# A nanobody at a helix and its neighbouring loop in an Aeromonas regulator

Let's begin with a glutamine. It sits near the end of a helix in our target, a transcriptional regulator from Aeromonas, and two loops of our starting nanobody hydrogen bond to it through their backbones.

Here is the target, possibly one domain of the full protein: MTAQPTHINLLNHHAAKRLRQLREQLDLSRPKFADLLGIPPTTLKNYELGYREIGGGLLLLIANHPTLNQYSQWLLTGIATPEVQP

Here is the starting nanobody: QVQLVETGGGLVQPGGSLRLSCTASGFTINFYAMNWVRQAPGKGLEWLSRISAGLGITKYADSVKGRFTISRDNAKNTLYLQMNSLQPDDTAVYFCARLFLAGSVIAREDDSWGQGTQVTVSS

Predicted structure:
């Protein structure tokens, strides 16, 4: 069959890697990052390992988080937002 | 292209203070944990301090805890190290580094280093 399911699988894989990278760059343990996000640590582990697809709920939590919202575009696309506005 | 440029090194008397700056380009400093590392003459690399992305959680090596303060200015994309109570054994080249593994100076594929700035503490 077509490349469509494979492309989505690659996007999900990269998002999971970036989610783990974000936690590591924040210097948070998985339990502490899970607590910051308001999800169970096992749910976070499954997202990071790719056992559970990152869904809209997690994306909404991050995008509306007072500290984490700045990372939303990077998590979704790998493209960081500019640090300075024109 | 990721680039880190340290400035602010120089000669200072024992007991003095110095503030190092590290300007980053090619990436947003607040997205990565940032580090200061030094290398004294004839010695290996010594990790000194780290500030986390976003939250600004700081960590220090025991050798500098209480004397050095890491900080950053996200608007200027710049990392700082305030060094107080400097002594001759603080003489070293000081590097700004984007290190993915906390507390480790062992090279990683995504690590980035500046060229370093010399700090000399001498009468």
């Amino acid at each position: 069959m077509t490349a469509q399911p494979t492309h989505i699988n690659l996007l999900n894989h990269h998002a999971a890697k970036r989610l783990r990278q974000l936690r590591e760059q924040l210097d948070l343990s998985r339990p502490k990052f899970a607590d910051l996000l308001g999800i169970p640590p096992t749910t976070l582990k499954n997202y990071e390992l790719g056992y559970r697809e990152i869904g809209g709920g997690l994306l909404l939590l991050i995008a509306n988080h007072p500290t984490l919202n700045q990372y939303s575009q990077w998590l979704l696309t790998g493209i960081a937002t500019p640090e300075v506005q024109p | 292209q990721v680039q880190l440029v340290e400035t602010g090194g120089g000669l200072v008397q024992p007991g003095g203070s110095l503030r190092l700056s590290c300007t980053a380009s090619g990436f947003t400093i607040n997205f990565y944990a940032m580090n200061w590392v030094r290398q004294a003459p004839g010695k290996g690399l010594e990790w000194l301090s780290r500030i986390s992305a976003g939250l600004g959680i700081t960590k220090y090596a025991d050798s500098v805890k209480g004397r050095f303060t890491i900080s950053r200015d996200n608007a200027k994309n710049t990392l700082y190290l305030q060094m107080n109570s400097l002594q001759p054994d603080d003489t070293a080249v000081y590097f700004c580094a984007r290190l993915f593994l906390a507390g480790s100076v062992i090279a990683r594929e995504d690590d980035s280093w500046g060229q370093g700035t010399q700090v000399t503490v001498s009468s």

Every structure and binding outcome we discuss is a computer prediction, with nothing measured. Numbering runs sequentially along each chain, without an antibody scheme.

That glutamine is the target's Gln25, and its partners are the binder's Ala33 in CDR1 and Ala53 in CDR2. Just beyond the helix, target Asp27 forms a salt bridge with binder Arg50. Nearby, binder Phe31 rests against target Tyr71, Trp74 and Ala80. Each variant is built from, and compared with, the best design so far, which I call the reference.

## Around the target's Gln25 and Asp27

We start in CDR1. Looking at Y32Q with A33T, the predicted binding verdict is strongly unfavorable. In the reference, binder Tyr32 lies against target Gln25, and the Ala33 backbone hydrogen bonds to it. The variant cannot be placed reliably on the target. Losing the ring could matter, as could a branched side chain so near that bond, and we cannot separate the two.

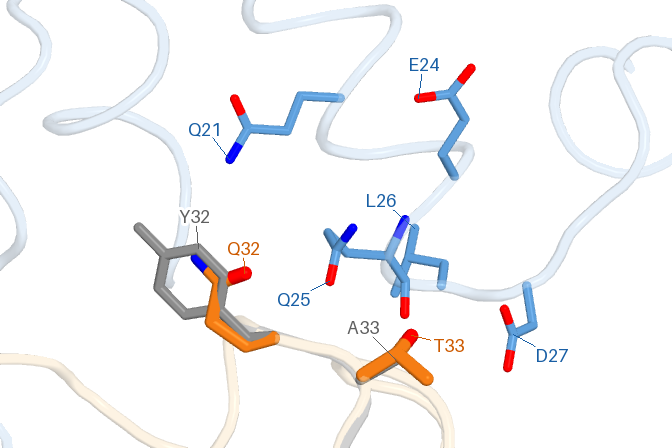
Y32Q and A33T are laid onto the earlier pose, old side chains gray and new ones orange, with target Gln21, Glu24, Gln25, Leu26 and Asp27 in blue. Throughout, dashed lines are the polar contacts of just the one model drawn; only those that persist from model to model count as bonds in the text.

For Y32E with A53I, the direction of predicted binding is sharply downward. Binder Tyr32 again gives up its ring, while Ala53, which nestles against target Gln25 and Leu26, grows considerably. No dependable pose emerges. Since Ala53 bonds backbone to backbone with Gln25, crowding is plausible, though the new charge may also contribute.

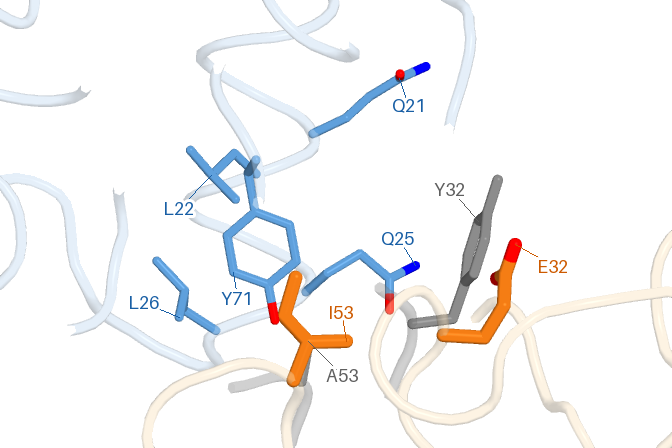
Y32E and A53I appear with target Gln25, Leu26 and Tyr71.

In the S52R variant, modelled recognition of the target is far poorer than in the reference. The binder's Ser52, in CDR2, hydrogen bonds to the backbone of target Leu26 and touches Asp27. You might expect arginine to welcome that aspartate, yet the complex has no convincing arrangement. I infer that the long side chain lacks room.

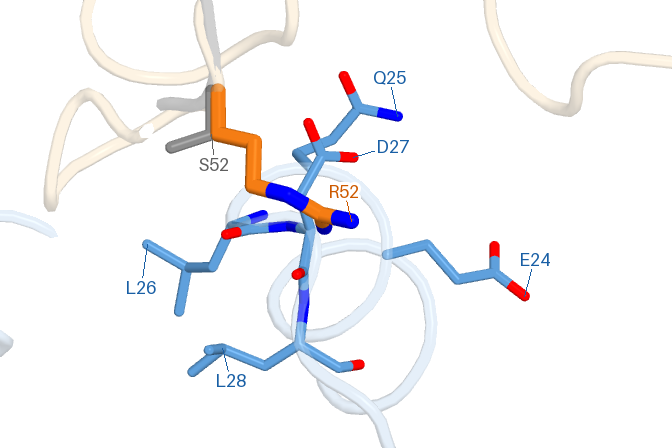
S52R is overlaid on the earlier pose beside target Leu26, Asp27 and Leu28.

The predicted affinity conferred by T28I with A53T trails that of the reference by a wide margin. Binder Thr28 in CDR1 only brushes target Ala80 and Thr81, whereas Ala53 sits right against target Gln25. The variant has no trustworthy pose. I suspect the branching at position 53, but this pair does not isolate it.

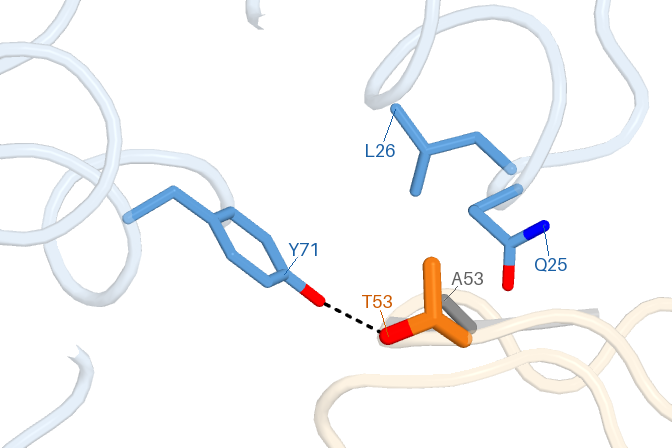
A53T is shown near target Gln25, Leu26 and Tyr71.

Looking at T28H with S52R, the computed verdict is heavily unfavorable. The binder's peripheral Thr28 changes along with the serine that bonds to target Leu26, and again no placement is reliable. S52R does comparable damage alone, so we learn little about histidine except that it offers no rescue.

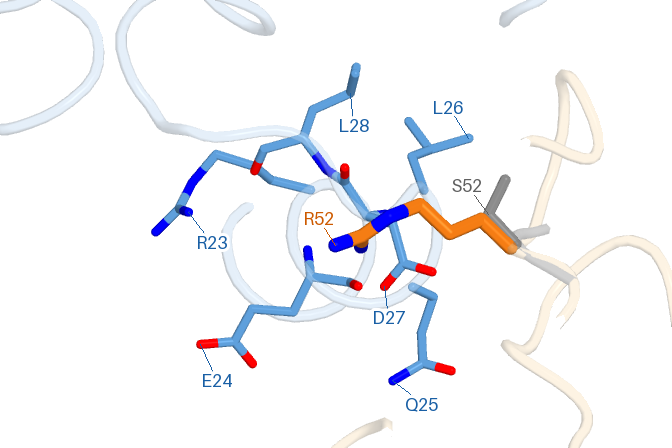
S52R is laid onto the earlier pose along target Arg23 through Leu28.

## Around the target's Tyr71 and Glu83

With G54V, in CDR2, predicted binding moves upward. Binder Gly54 offers only a backbone hydrogen bond to target Tyr71, while valine sets a nonpolar side chain against both Tyr71 and Leu26, probably filling vacant hydrophobic space.

CDR1 adjusts too. Binder Asn30 loses its hydrogen bonds to target Gln70 and Tyr71, while binder Phe31 gains contact with Gln70 and a backbone bond to Tyr71. Binder Ala33 also settles against target Gln25. We carry G54V forward in the new reference.

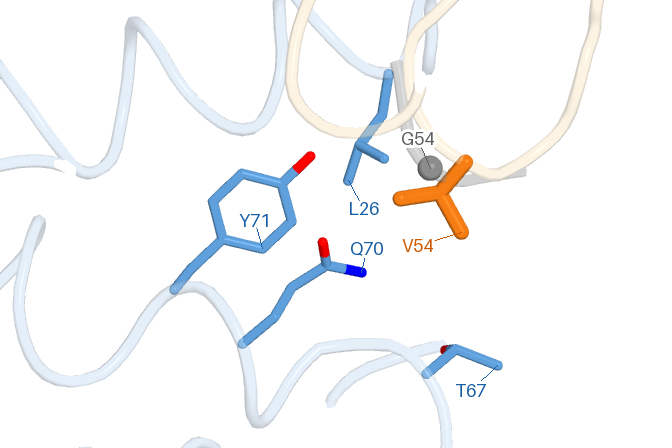
G54V sits among target Leu26, Thr67, Gln70 and Tyr71.

In the G26N variant, predicted recognition is about equal to that of the reference. Binder Gly26, in CDR1, makes a backbone hydrogen bond to target Glu83, which asparagine merely grazes. Elsewhere, binder Val54 reaches target Thr67, and binder Phe100 gains a backbone bond to target Gln25. These changes may cancel out, and we keep the glycine.

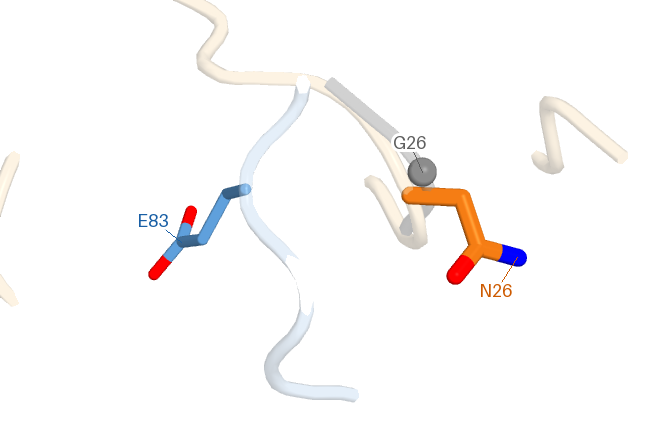
G26N is drawn with target Glu83.

The affinity expected from V54D with I57M falls far short of the reference. Binder Val54 lies against target Leu26 and Tyr71, while Ile57, further along CDR2, only skims target Leu26 through Leu28. No credible pose results. Burying a carboxylate among hydrophobic side chains is costly, so aspartate is the likelier cause, although methionine is not cleared.

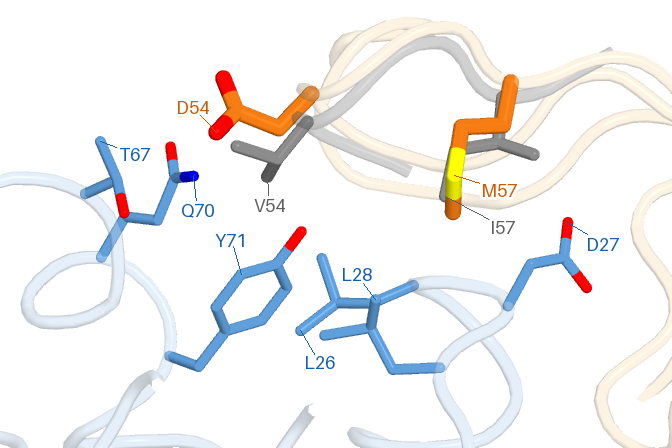
V54D and I57M appear with target Leu26, Asp27, Leu28 and Tyr71.

Looking at Y32W with S104G, the predicted verdict is favorable. In this reference, binder Tyr32 has only glancing contact with target Gln25 and Ala80. Tryptophan engages both and reaches target Tyr71 and Trp74 as well. Binder Lys59 gains a salt bridge to target Asp27, while binder Phe31 leaves Trp74 and Val54 leaves target Leu26.

Position 104, in CDR3, has no consistent target contact before or after. The broader ring, spanning the glutamine and the aromatic patch, is therefore the natural explanation, though it is not tested alone. Both substitutions join the reference.

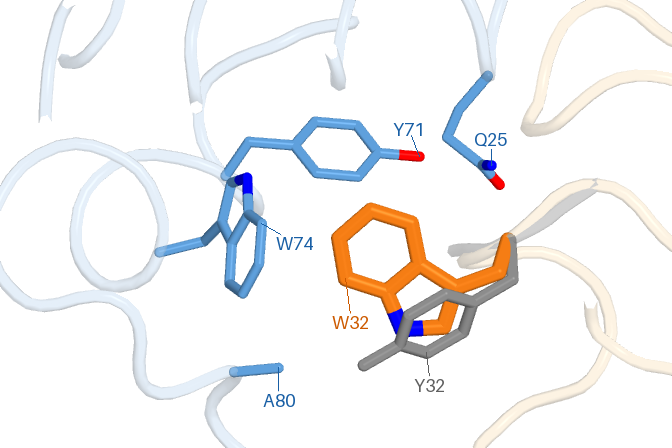
Y32W faces target Gln25, Tyr71, Trp74 and Ala80.

For F31Y, the direction of computed binding is steeply downward. Binder Phe31 contacts target Gln70, Tyr71 and Ala80, with a backbone bond to Tyr71. Tyrosine keeps all of this except Ala80, and binder Val54 regains target Leu26. Such modest changes hardly explain so large a drop. Perhaps the added hydroxyl is poorly accommodated here.

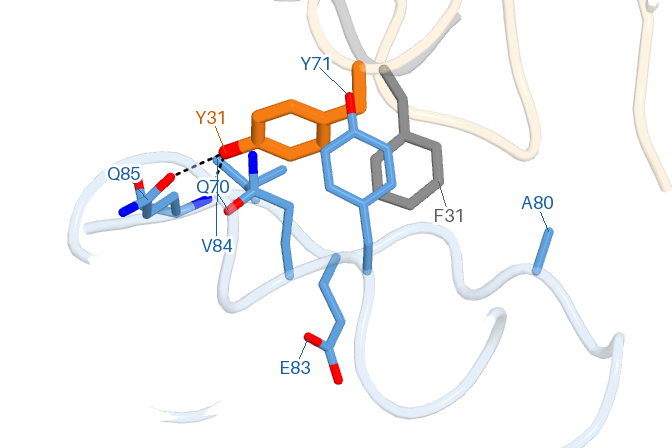
F31Y is shown with target Gln70, Tyr71, Ala80 and Glu83.

## Between the target's Asp27 loop and its aromatic patch

In the I57Y variant, predicted recognition is much poorer than in the reference. Binder Ile57 now rests on target Asp27, but tyrosine meets target Leu28 instead. Binder Lys59 loses its close packing with Asp27, although Val54 recovers target Leu26. The ring may disturb how CDR2 surrounds the aspartate.

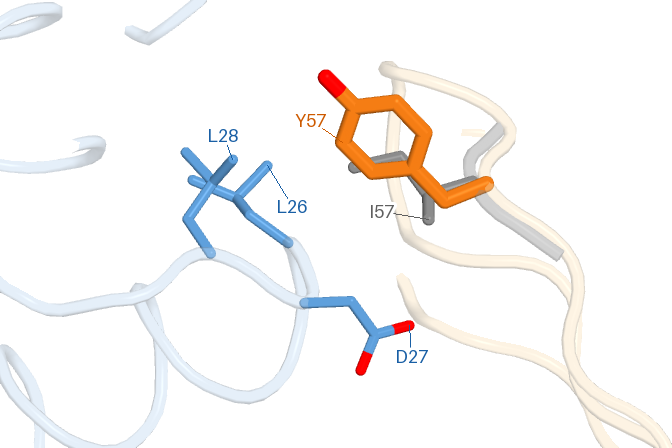
I57Y lies beside target Leu26, Asp27 and Leu28.

The modelled affinity conferred by A33S lags far behind the reference. Binder Ala33 both touches target Gln25 and bonds to it through the backbone, and with serine no reliable complex forms in the prediction. Notice that we have added just one oxygen. This position seems to need a side chain that is both small and nonpolar, which also fits the earlier threonine.

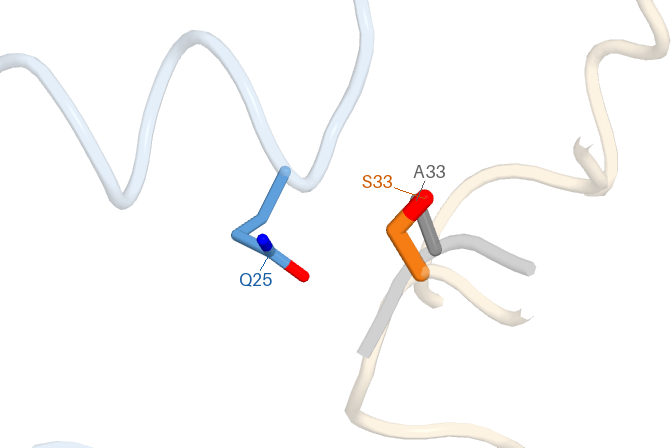
A33S is drawn next to target Gln25.

Looking at A53W with L99I, the predicted verdict is decidedly unfavorable, with a large drop. Binder Ala53 and Leu99, the latter in CDR3, both make backbone hydrogen bonds to target Gln25. The variant's placement is too uncertain to read. Tryptophan probably cannot fit where alanine does, though every enlargement we have seen at position 53 comes with a second substitution.

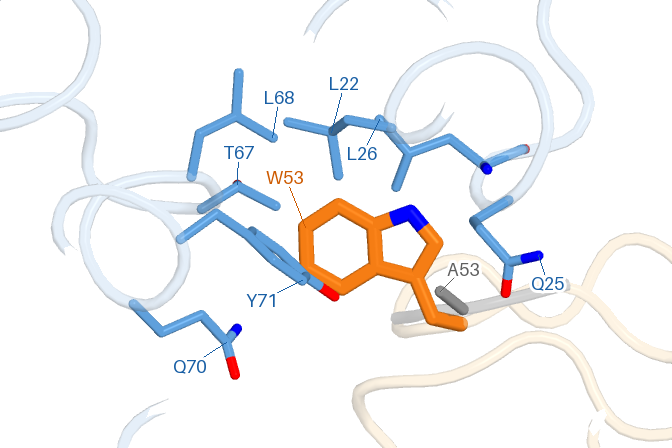
A53W is superimposed on the earlier pose among target Gln25, Leu26, Thr67 and Tyr71.

With I57K and F100Y together, predicted binding moves downward. In CDR3, binder Phe100 leans on target Gln25, whereas tyrosine leans on target Gln21 and makes backbone bonds to both glutamines. In CDR2, lysine replaces Ile57's firm contact with target Asp27 by a faint one, and binder Lys59 loses both its packing and its salt bridge there. The losses around the aspartate may outweigh the gains in CDR3.

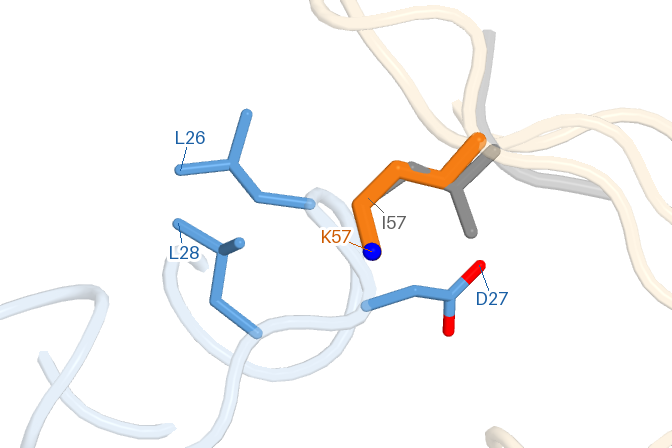
I57K appears alongside target Leu26, Asp27 and Leu28.

In the F31N variant, computed recognition is far weaker than in the reference. A small polar amide replaces the binder ring that spans target Gln70, Tyr71 and Ala80, and no dependable pose remains. The likely cost is the loss of a broad hydrophobic face.

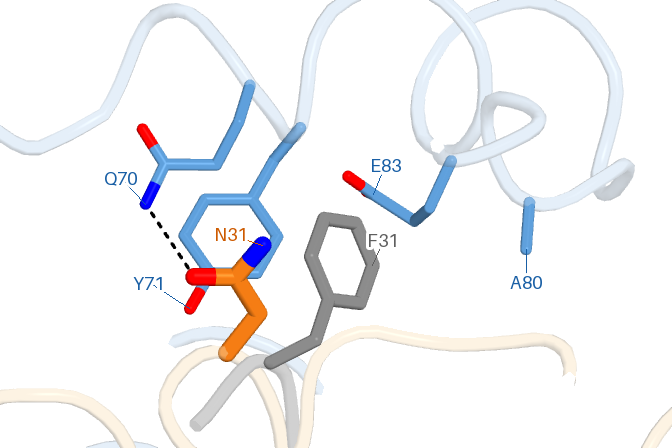
F31N is shown near target Gln70, Tyr71, Ala80 and Glu83.

The predicted affinity of N30T with S52I sits far below that of the reference. Binder Asn30 hardly reaches target Tyr71, and threonine makes no lasting contact. Isoleucine at 52 still meets target Leu26 and Asp27, as serine does, but the nanobody shifts. Binder Ala33 loses its packing against target Gln25, Ala53 loses its backbone bond there, and binder Arg50 loses a bond to the backbone of target Glu24. As with arginine, bulk at 52 may be prying the surfaces apart.

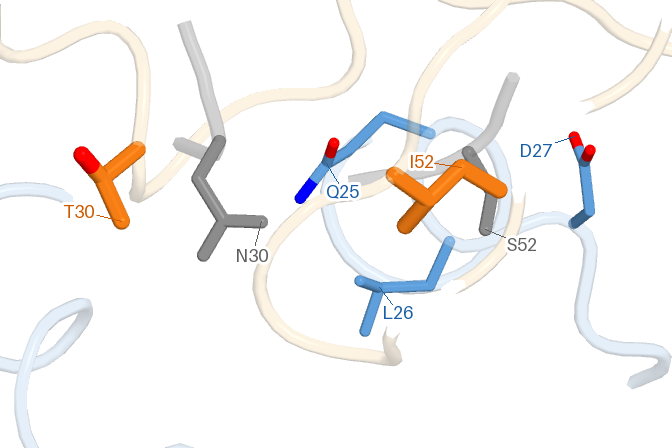
S52I and N30T are drawn with target Gln25, Leu26 and Asp27.

Looking at F31H, the modelled verdict is strongly unfavorable. Histidine keeps the backbone bond to target Tyr71, hydrogen bonds to target Gln70 and touches Glu83, while binder Val54 regains target Leu26. But phenylalanine's packing against Gln70, Tyr71 and Ala80 is gone. Taken with tyrosine and asparagine, this suggests that added polarity is a poor trade for a plain hydrophobic ring.

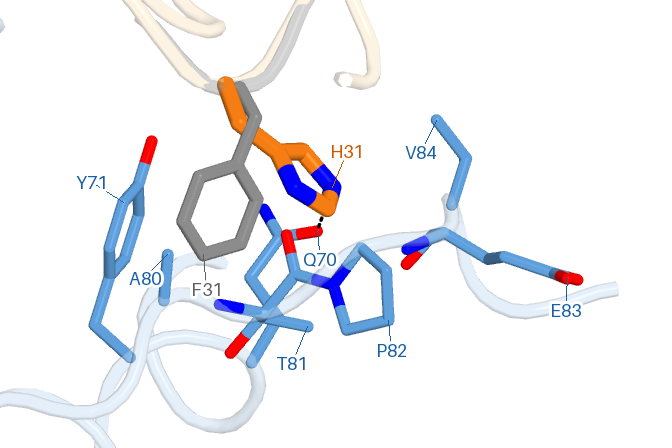
F31H sits among target Gln70, Tyr71, Ala80 and Glu83.

## The binder's CDR3 and the edge of CDR2

For L101G with I106S, the direction of predicted binding is upward. Neither of these binder CDR3 positions holds a persistent contact with the target, before or after, so the contacts do not explain the gain. Removing the hydrophobic side chains might change how the loop settles, but that is conjecture. Both substitutions go into the reference.

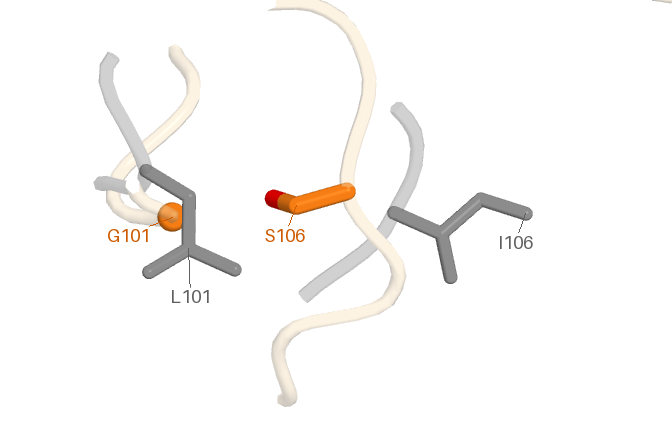
L101G and I106S are shown with no target residue near enough to draw.

In the variant combining K59R and R108K, expected recognition is roughly level with the reference. Binder Lys59 lies against target Asp27 and forms a salt bridge, while arginine only brushes it. In CDR3, binder Arg108 grazes target Gln21, and lysine loses even that. Both charges are preserved, which may soften the effect of the lost contacts. The reference stays as it is.

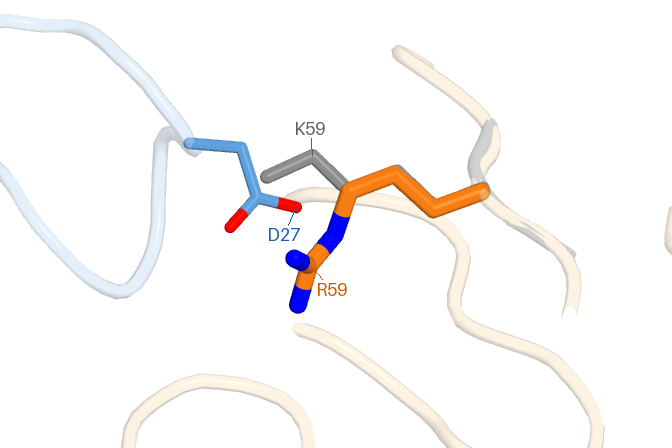
K59R appears with target Asp27.

## The whole interface

The best design carries Y32W, G54V, L101G, S104G and I106S. Its predicted binding is far better than that of the starting nanobody, with moderate confidence in the modelled interface.

Here is its sequence: QVQLVETGGGLVQPGGSLRLSCTASGFTINFWAMNWVRQAPGKGLEWLSRISAVLGITKYADSVKGRFTISRDNAKNTLYLQMNSLQPDDTAVYFCARLFGAGGVSAREDDSWGQGTQVTVSS

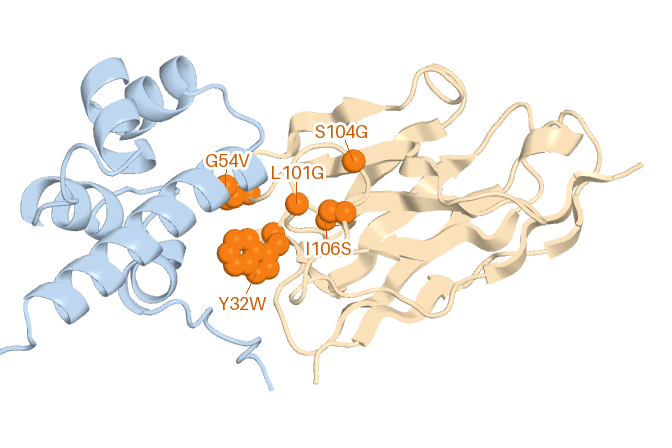
The whole complex shows the target in pale blue and the binder in pale orange, with side chains changed from the start as orange spheres.

So what does this target want? The predictions favor a close backbone approach to its Gln25, with hydrogen bonds from binder Ala33, Ala53 and Leu99, and with Phe100 alongside. That appears to call for small side chains: alanine at 33, serine at 52 and, on less direct evidence, alanine at 53.

Toward the target's aromatic patch, they favor hydrophobic surface. Binder Phe31 covers target Gln70, Tyr71 and Ala80, binder Trp32 spans target Gln25 and Trp74, and binder Val54 ends up against target Thr67, with neighbouring Leu55 on the target's Leu26 and Leu28. At target Asp27, they favor positive charge from binder positions 50 and 59, with isoleucine at 57.

The changes to avoid, by these predictions, are polar groups at binder positions 31 and 33, bulk at 52 and tyrosine at 57. The paired variants also caution against bulk at 53, a negative charge at 54 and giving up the aromatic ring at 32.